# Nanobody design against a Bacillota HNH endonuclease signature motif containing protein

Target sequence: MLFYDGHKIYMNGDYPAIFLDGENYHVHRLEWQKYNGEIPEGYVIHHKDENKLNWSIENLELLTRGEHIKRHKDVVKRPGVKVIARKGKHKVIFNSIKEAAKFCETHTSCIQKIFKNKQRTANGWFFERG

Starting nanobody, numbered sequentially along the chain: QVQLQESGGGLVQAGGSLRLSCAASGYDFSSYVQGWYRQAPGKEREFVAAIYPGGGTNYADSVKGRFTISRDNAKNTVYLQMNSLKPEDTAVYYCAARRLPRREFAYWGQGTQVTVSS

The predicted pose of the binder on its target:
């Protein structure tokens, strides 16, 4: 169980947060404030490595909302590998091998072996490239 | 019992310097945001400076470059170094404390008078 300033950390959407007085507070924003003070209006705190679980101060930067949106558009320009997973009659499409492995509760190496015909299924799922 | 006690106020000539201290007890000082506010006669209390647990600071525009907030966690003390003092800095200065993420200051001192003569 992880703690921030003596409070249990919960996930609020994709972001680690603490819950205090009926409100959620994102840990990365609190951590940034500790070292840099108040976050100005119109700014957000961005994760440099895109890993929302990494709230180390070295990984955080202050961006205007416009700068953040531009950074986001540049990331989206590279489409990921689509993965089709089947179990019985169910079919689910993922935008990456990593997301497929997480959802199907298996490892990316198992999915890659299936793509190479070295393994037939992983955790009951069939996989194919889309 | 939370206590915040300011000291170091007094009378000083314009252009001079003073250093205010605020001794704190009764709470986990190192985890709190420590701040200074001031109130001149007939005016509302206004923000002067704050220092965050990790060393981040904020200053009112009217004092930037002249005032410096600092903290000594071993002594549970926050300081305000005031340089290049002006008559408009004349006020009662209050020490205050709040814990993130709360925005309102929960603990306040009694204040210390700073008077800057021309």

All structures here are computed, and every statement about binding is a prediction drawn from a modelled interface, not a measurement.

## CDR2 and CDR3 around the target helix

Trial 1 makes the CDR3 substitution L100M, which is predicted to improve binding. The binder's Leu100 rests only on target Lys34, whereas Met100 also reaches Leu30 and Gln33 in the same helix. Its longer, unbranched side chain probably lies more easily along the helical surface. This design becomes the running best.

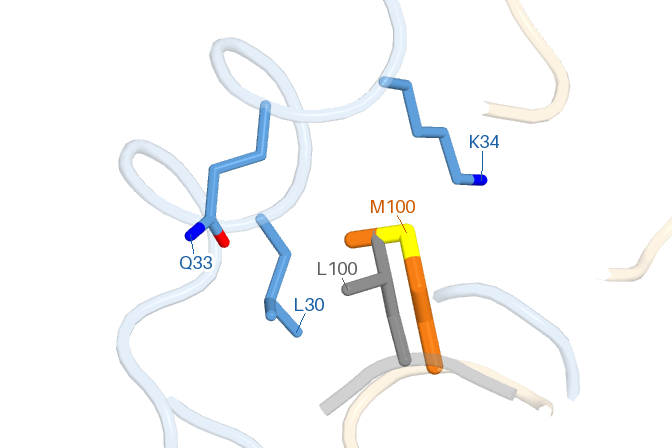
L100M beside target Leu30, Gln33 and Lys34, with the old side chain gray, the new one orange and target residues blue. The close-ups each come from a single predicted structure, whose polar contacts are dashed; the discussion ignores those that don't recur across predictions.

Trial 2 combines G56D in CDR2 with R102K in CDR3, and is predicted to bind far more weakly. In the running best, the backbone of Gly56 hydrogen-bonds to the backbones of target Lys34 and Tyr35, while Arg102 lies against target Leu20 and forms a salt bridge with Asp21. The variant cannot be placed reliably on the target, and either substitution could be responsible.

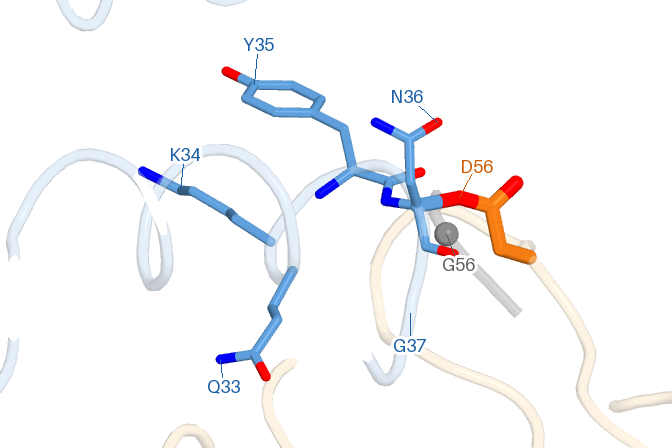
G56D with target residues Gln33 through Gly37.

With N58R in CDR2 and P101V in CDR3, trial 3 ranks far lower. The binder's Asn58 sits against target Gly37 and Glu38, hydrogen-bonding to the latter's backbone. Pro101 occupies a hydrophobic patch made of target Ile18, Leu20, Tyr25 and Leu30. Arginine adds bulk and valine gives up proline's backbone constraint, but no dependable binding mode emerges to show which matters.

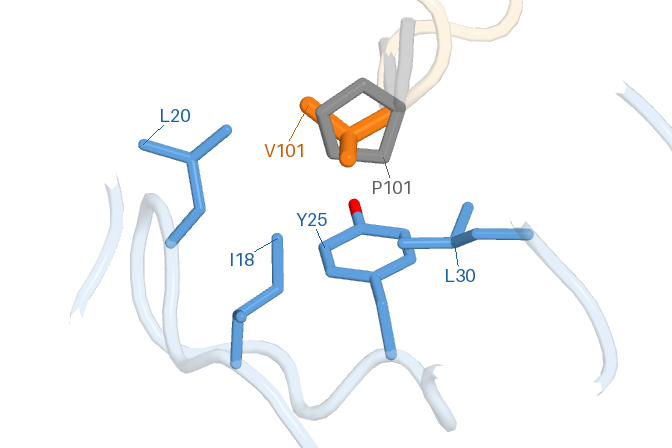
P101V with target Ile18, Leu20, Tyr25 and Leu30.

Trial 4 pairs Y52M in CDR2 with R103S in CDR3, and the modelled interface deteriorates sharply. The ring of the binder's Tyr52 covers target Gln33, Lys34 and Gly37, where the helix runs into a loop. Arg103, salt-bridged to target Glu38 in the starting design, only grazes it in the running best. The variant's placement is uncertain, and the two effects cannot be separated.

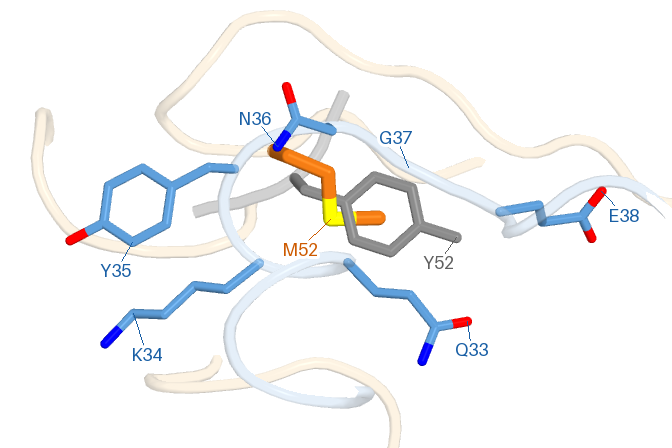
Y52M with target residues Gln33 through Glu38.

Trial 5 introduces R99E and M100L, both in CDR3, and ranks about level with the running best. Binder position 99 makes no consistent target contact with either charge. The restored Leu100 touches target Leu30 and Lys34 but not Gln33. Leucine is evidently workable in this combination, so methionine's advantage may depend on its neighbours. The running best still carries only L100M.

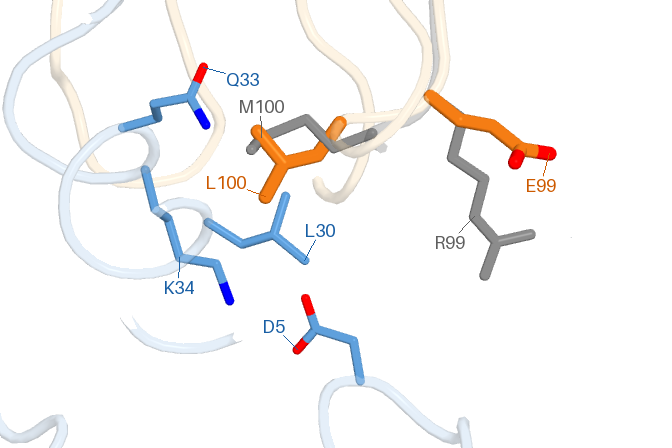
M100L and R99E with target Asp5, Leu30, Gln33 and Lys34.

## The helix end and the Gly37–Glu38 loop

In trial 6, G56S alone is predicted to impair binding severely. The binder's Gly56 makes backbone hydrogen bonds to target Lys34 and Tyr35, but the serine variant has no well-defined position on the target. Even a small side chain is costly, suggesting that this close approach needs glycine's lack of bulk or its unusual backbone freedom.

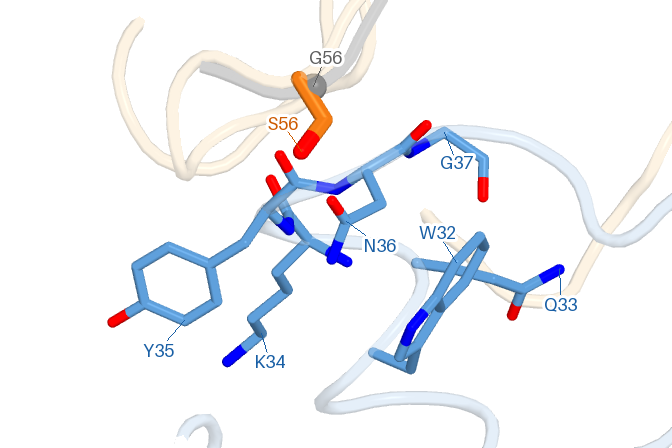
G56S, laid onto the earlier design's pose, with target residues Trp32 through Gly37.

Trial 7, carrying N58Y and R103N, is expected to be a much weaker binder. It replaces both binder side chains that meet target Glu38: Asn58, which hydrogen-bonds to its backbone, and Arg103, which brushes it. Tyrosine may be too large for the first role, and asparagine removes a complementary charge from the second. With no trustworthy model of the complex, neither can be singled out.

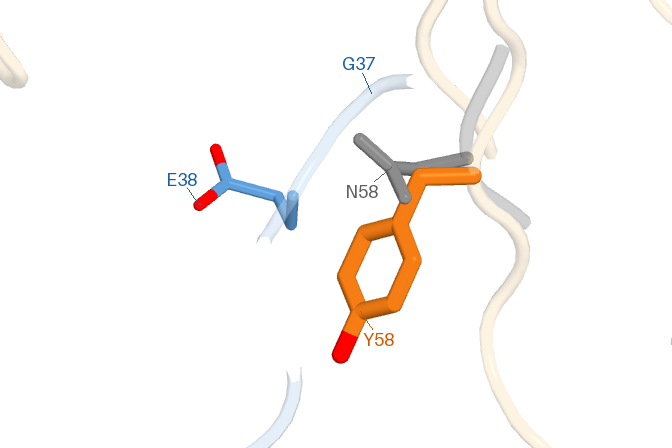
N58Y with target Gly37 and Glu38.

Y52R, in trial 8, ranks far below the running best. The binder loses the ring that covers target Gln33, Lys34 and Gly37, and it no longer settles into a credible orientation. A flexible, charged side chain is probably a poor replacement for a flat aromatic surface, especially next to a positively charged lysine.

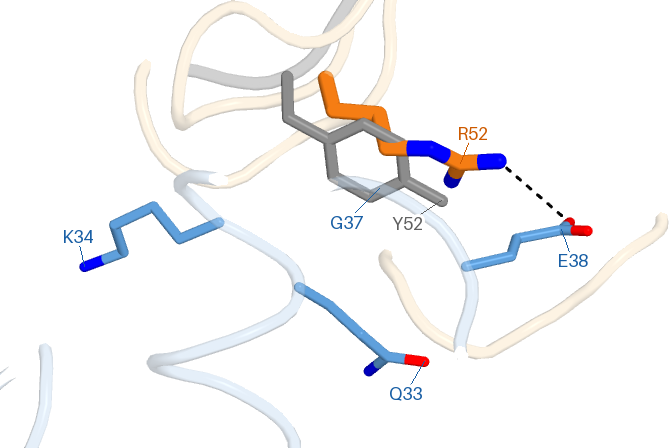
Y52R with target Gln33, Lys34, Gly37 and Glu38.

Trial 9 tests R103Y on its own, and the design is predicted to bind much more weakly. The binder's Arg103 has only a marginal contact with target Glu38, and the variant cannot be positioned reliably, so the contacts do not explain a loss this large. Arginine may contribute through longer-range attraction or by shaping CDR3.

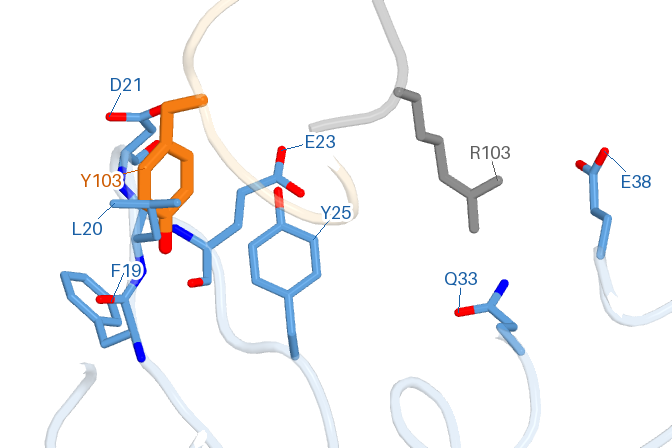
R103Y, laid onto the earlier design's pose, with target residues including Leu20, Asp21, Tyr25, Gln33 and Glu38.

The substitution in trial 10 is G56R, and the modelled interface deteriorates greatly. Where the binder's Gly56 pairs with the backbone of target Lys34 and Tyr35, arginine yields no convincing arrangement. Acidic, small polar and basic replacements have all appeared in low-ranking designs, which points to geometry more than charge.

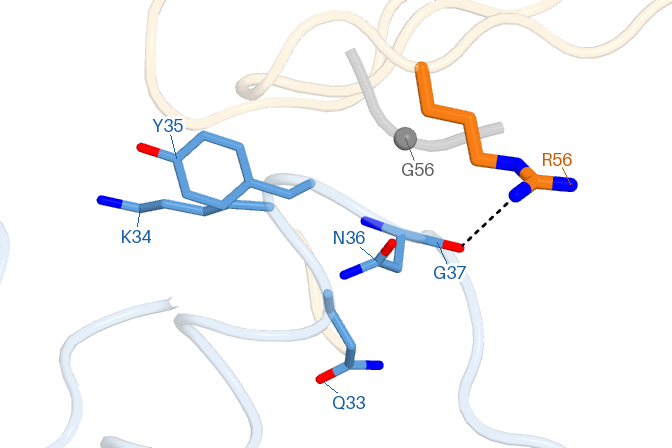
G56R with target residues Gln33 through Gly37.

Trial 11 brings together G55D and N58T in CDR2, and is predicted to bind more tightly. The binder's Asp55 keeps the backbone hydrogen bond that Gly55 makes to target Lys34. Thr58 keeps the packing and hydrogen bond with target Glu38 but leaves Gly37, and Gly56 loses its bond to target Tyr35. These contacts do not account for the gain, nor can it be assigned to one substitution. Both join L100M in the running best.

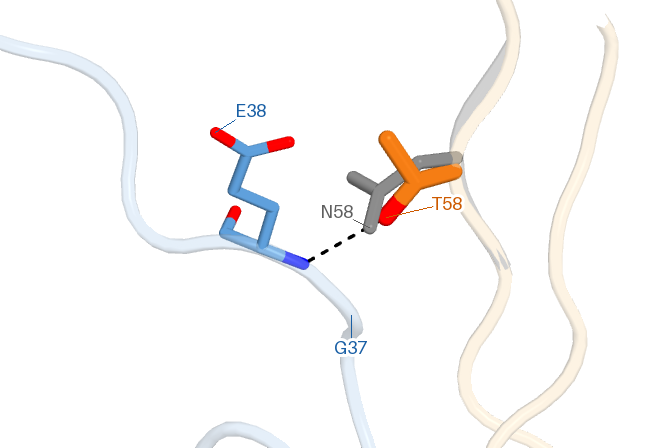
N58T with target Gly37 and Glu38.

## The hydrophobic patch and the Lys34–Tyr35 surface

Trial 12 makes P101L and ranks much lower. The binder's Leu101 keeps proline's contacts with target Leu20, Tyr25 and Leu30, exchanges Ile18 for His7, and adds a hydrogen bond to Tyr25 through its own backbone. However, the neighbouring Arg102 no longer rests on Leu20. Proline's rigid ring may hold CDR3 in a shape that suits both residues, a benefit the new bond does not replace.

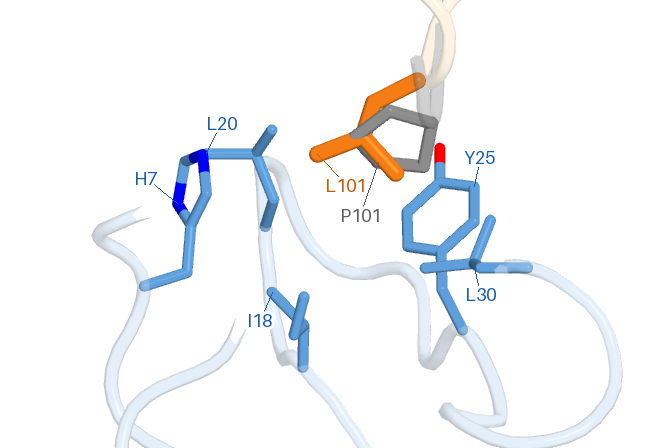
P101L with target His7, Ile18, Leu20, Tyr25 and Leu30.

With G54K in CDR2, trial 13 is expected to be a stronger binder. Lys54 retains glycine's backbone hydrogen bond to target Lys34 and adds packing against Lys34 and Tyr35, plausibly through the hydrocarbon part of its side chain. The binder's Pro53 now touches Lys34 too, and Gly56 regains its bond to Tyr35, so the whole loop appears better seated. G54K is carried into the running best.

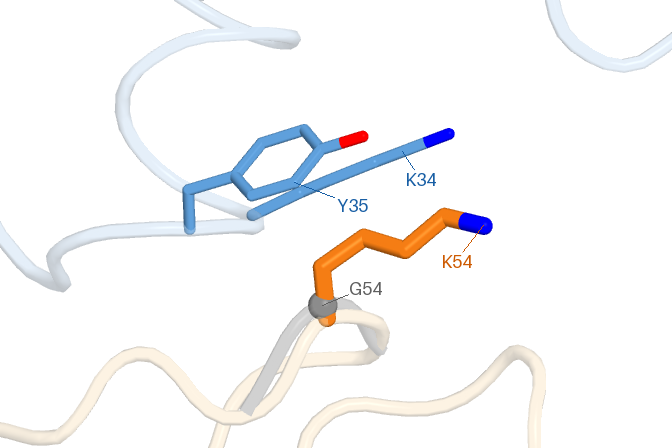
G54K with target Lys34 and Tyr35.

G56H, in trial 14, is predicted to impair binding heavily. His56 gives up glycine's backbone bonds to target Lys34 and Tyr35, instead leaning on Tyr35 and Asn36 and hydrogen-bonding to the Asn36 backbone. The binder's Arg98 gains a salt bridge to target Glu38, but Tyr52 leaves Gln33 and Lys34, and Asp55 loses its bond to Lys34. The added side chain seems to push CDR2 out of register with the helix.

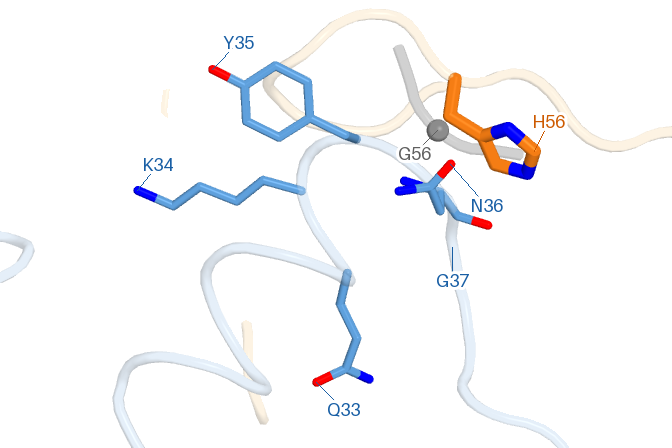
G56H with target residues Gln33 through Gly37.

Trial 15 combines D55W in CDR2 with R98T in CDR3, and ranks far lower. In the running best, Asp55 is bonded backbone to backbone with target Lys34, while Arg98 has no lasting target contact. The variant's binding mode is unresolved. Tryptophan may crowd the helix end, although an indirect effect of losing Arg98 is also possible.

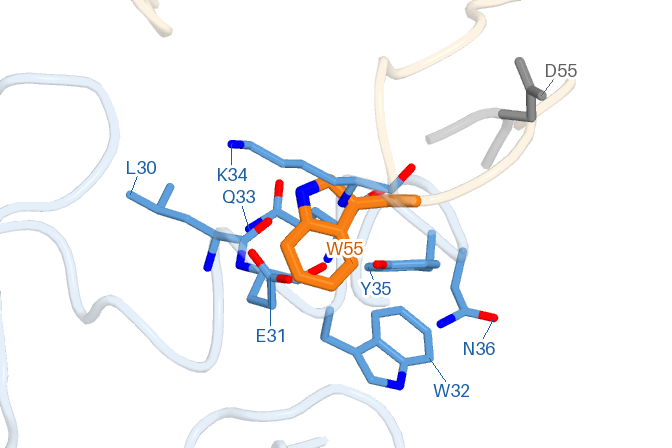
D55W, laid onto the earlier design's pose, with target residues Leu30 through Asn36.

For Y52L, in trial 16, the prediction is much weaker binding. The binder's Leu52 still meets target Gln33 and Lys34 but falls short of Gly37. Taken with the methionine and arginine variants, this suggests that neither hydrophobicity nor length is enough. A broad, flat ring probably suits the backbone exposed at the target's glycine.

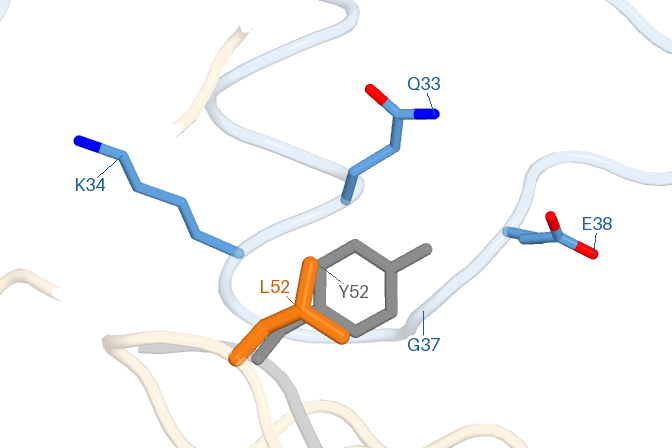
Y52L with target Gln33, Lys34, Gly37 and Glu38.

Trial 17 repeats P101L, now alongside Lys54, and the modelled interface deteriorates, though less steeply than in trial 12. Leu101 keeps all of proline's target partners, Ile18 included, and adds His7, yet the binder's Arg102 again loses its packing on Leu20. The recurrence supports the idea that proline helps position its neighbour.

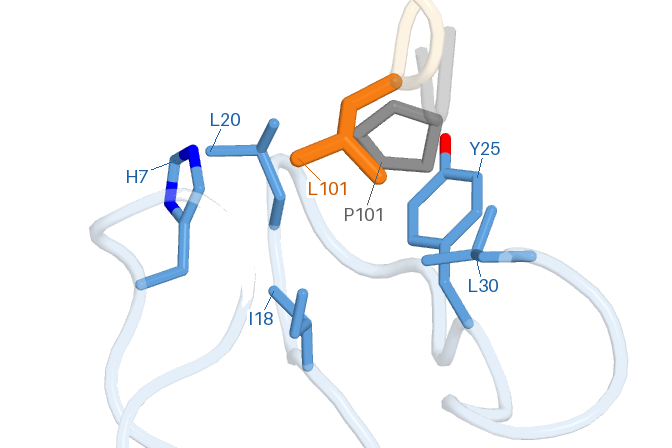
P101L with target His7, Ile18, Leu20, Tyr25 and Leu30.

Trial 18 pairs K54Y with M100I, and is expected to be a far weaker binder. Tyr54 reproduces lysine's contacts with target Lys34 and Tyr35, while Ile100 keeps Gln33 and Lys34 but loses Leu30. Elsewhere in the binder, Tyr52 leaves Gln33, and Asp55 and Gly56 lose their backbone bonds to Lys34. Either the stiff ring or the branched isoleucine could be unseating CDR2.

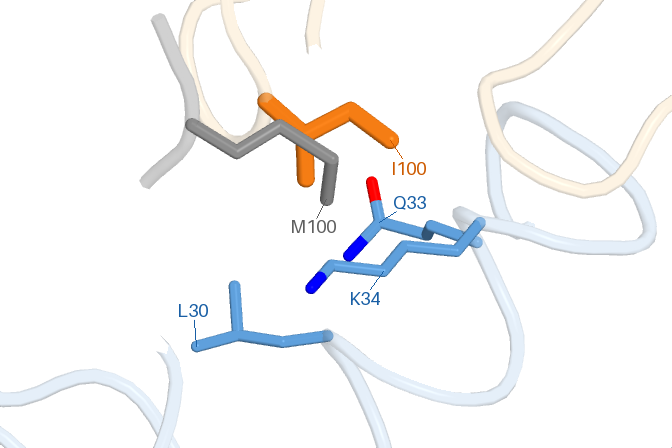
M100I with target Leu30, Gln33 and Lys34.

## The complete interface

The best design overall comes from trial 13 and carries G54K, G55D, N58T and L100M. It ranks far higher than the starting nanobody, with moderate confidence in its predicted interface.

Final sequence: QVQLQESGGGLVQAGGSLRLSCAASGYDFSSYVQGWYRQAPGKEREFVAAIYPKDGTTYADSVKGRFTISRDNAKNTVYLQMNSLKPEDTAVYYCAARRMPRREFAYWGQGTQVTVSS

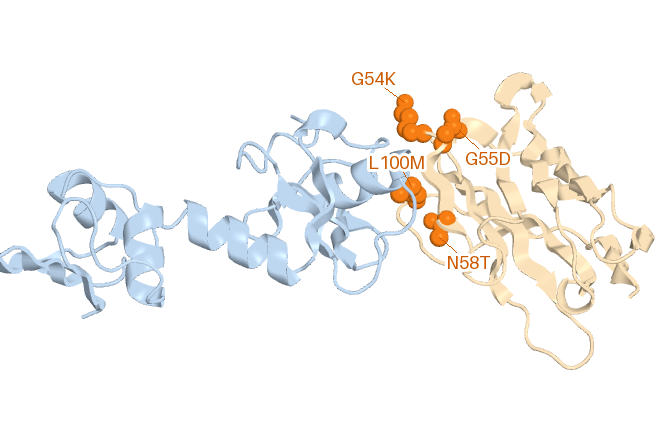
The whole final complex, with the target pale blue, the binder pale orange and the side chains that differ from the start as orange spheres.

The predictions favor a binder that holds the helix end around target Lys34 and Tyr35 through the backbone of CDR2 positions 54 to 56. They favor glycine at 56, lysine at 54 for added packing, and tyrosine at 52 spanning target Gln33, Lys34 and Gly37. Asp55 and Thr58 are supported as a pair, with the small polar residue at 58 bonding to the backbone of target Glu38.

In CDR3, they favor methionine at 100 along the helix, though leucine does comparably alongside Glu99, and proline at 101 in the patch of target Ile18, Leu20, Tyr25 and Leu30. Arg102 is worth keeping for its contacts with target Leu20 and Asp21, although it is never replaced alone. Arg103 is also favored, despite its slight direct contact.

The predictions argue against adding a side chain at 56, removing the ring at 52 or exchanging the proline at 101. Bulky residues at 55 and 58, and Tyr54 with Ile100, are suspect on the evidence of double substitutions only. New contacts appear most useful when they leave CDR2 seated against the target's backbone.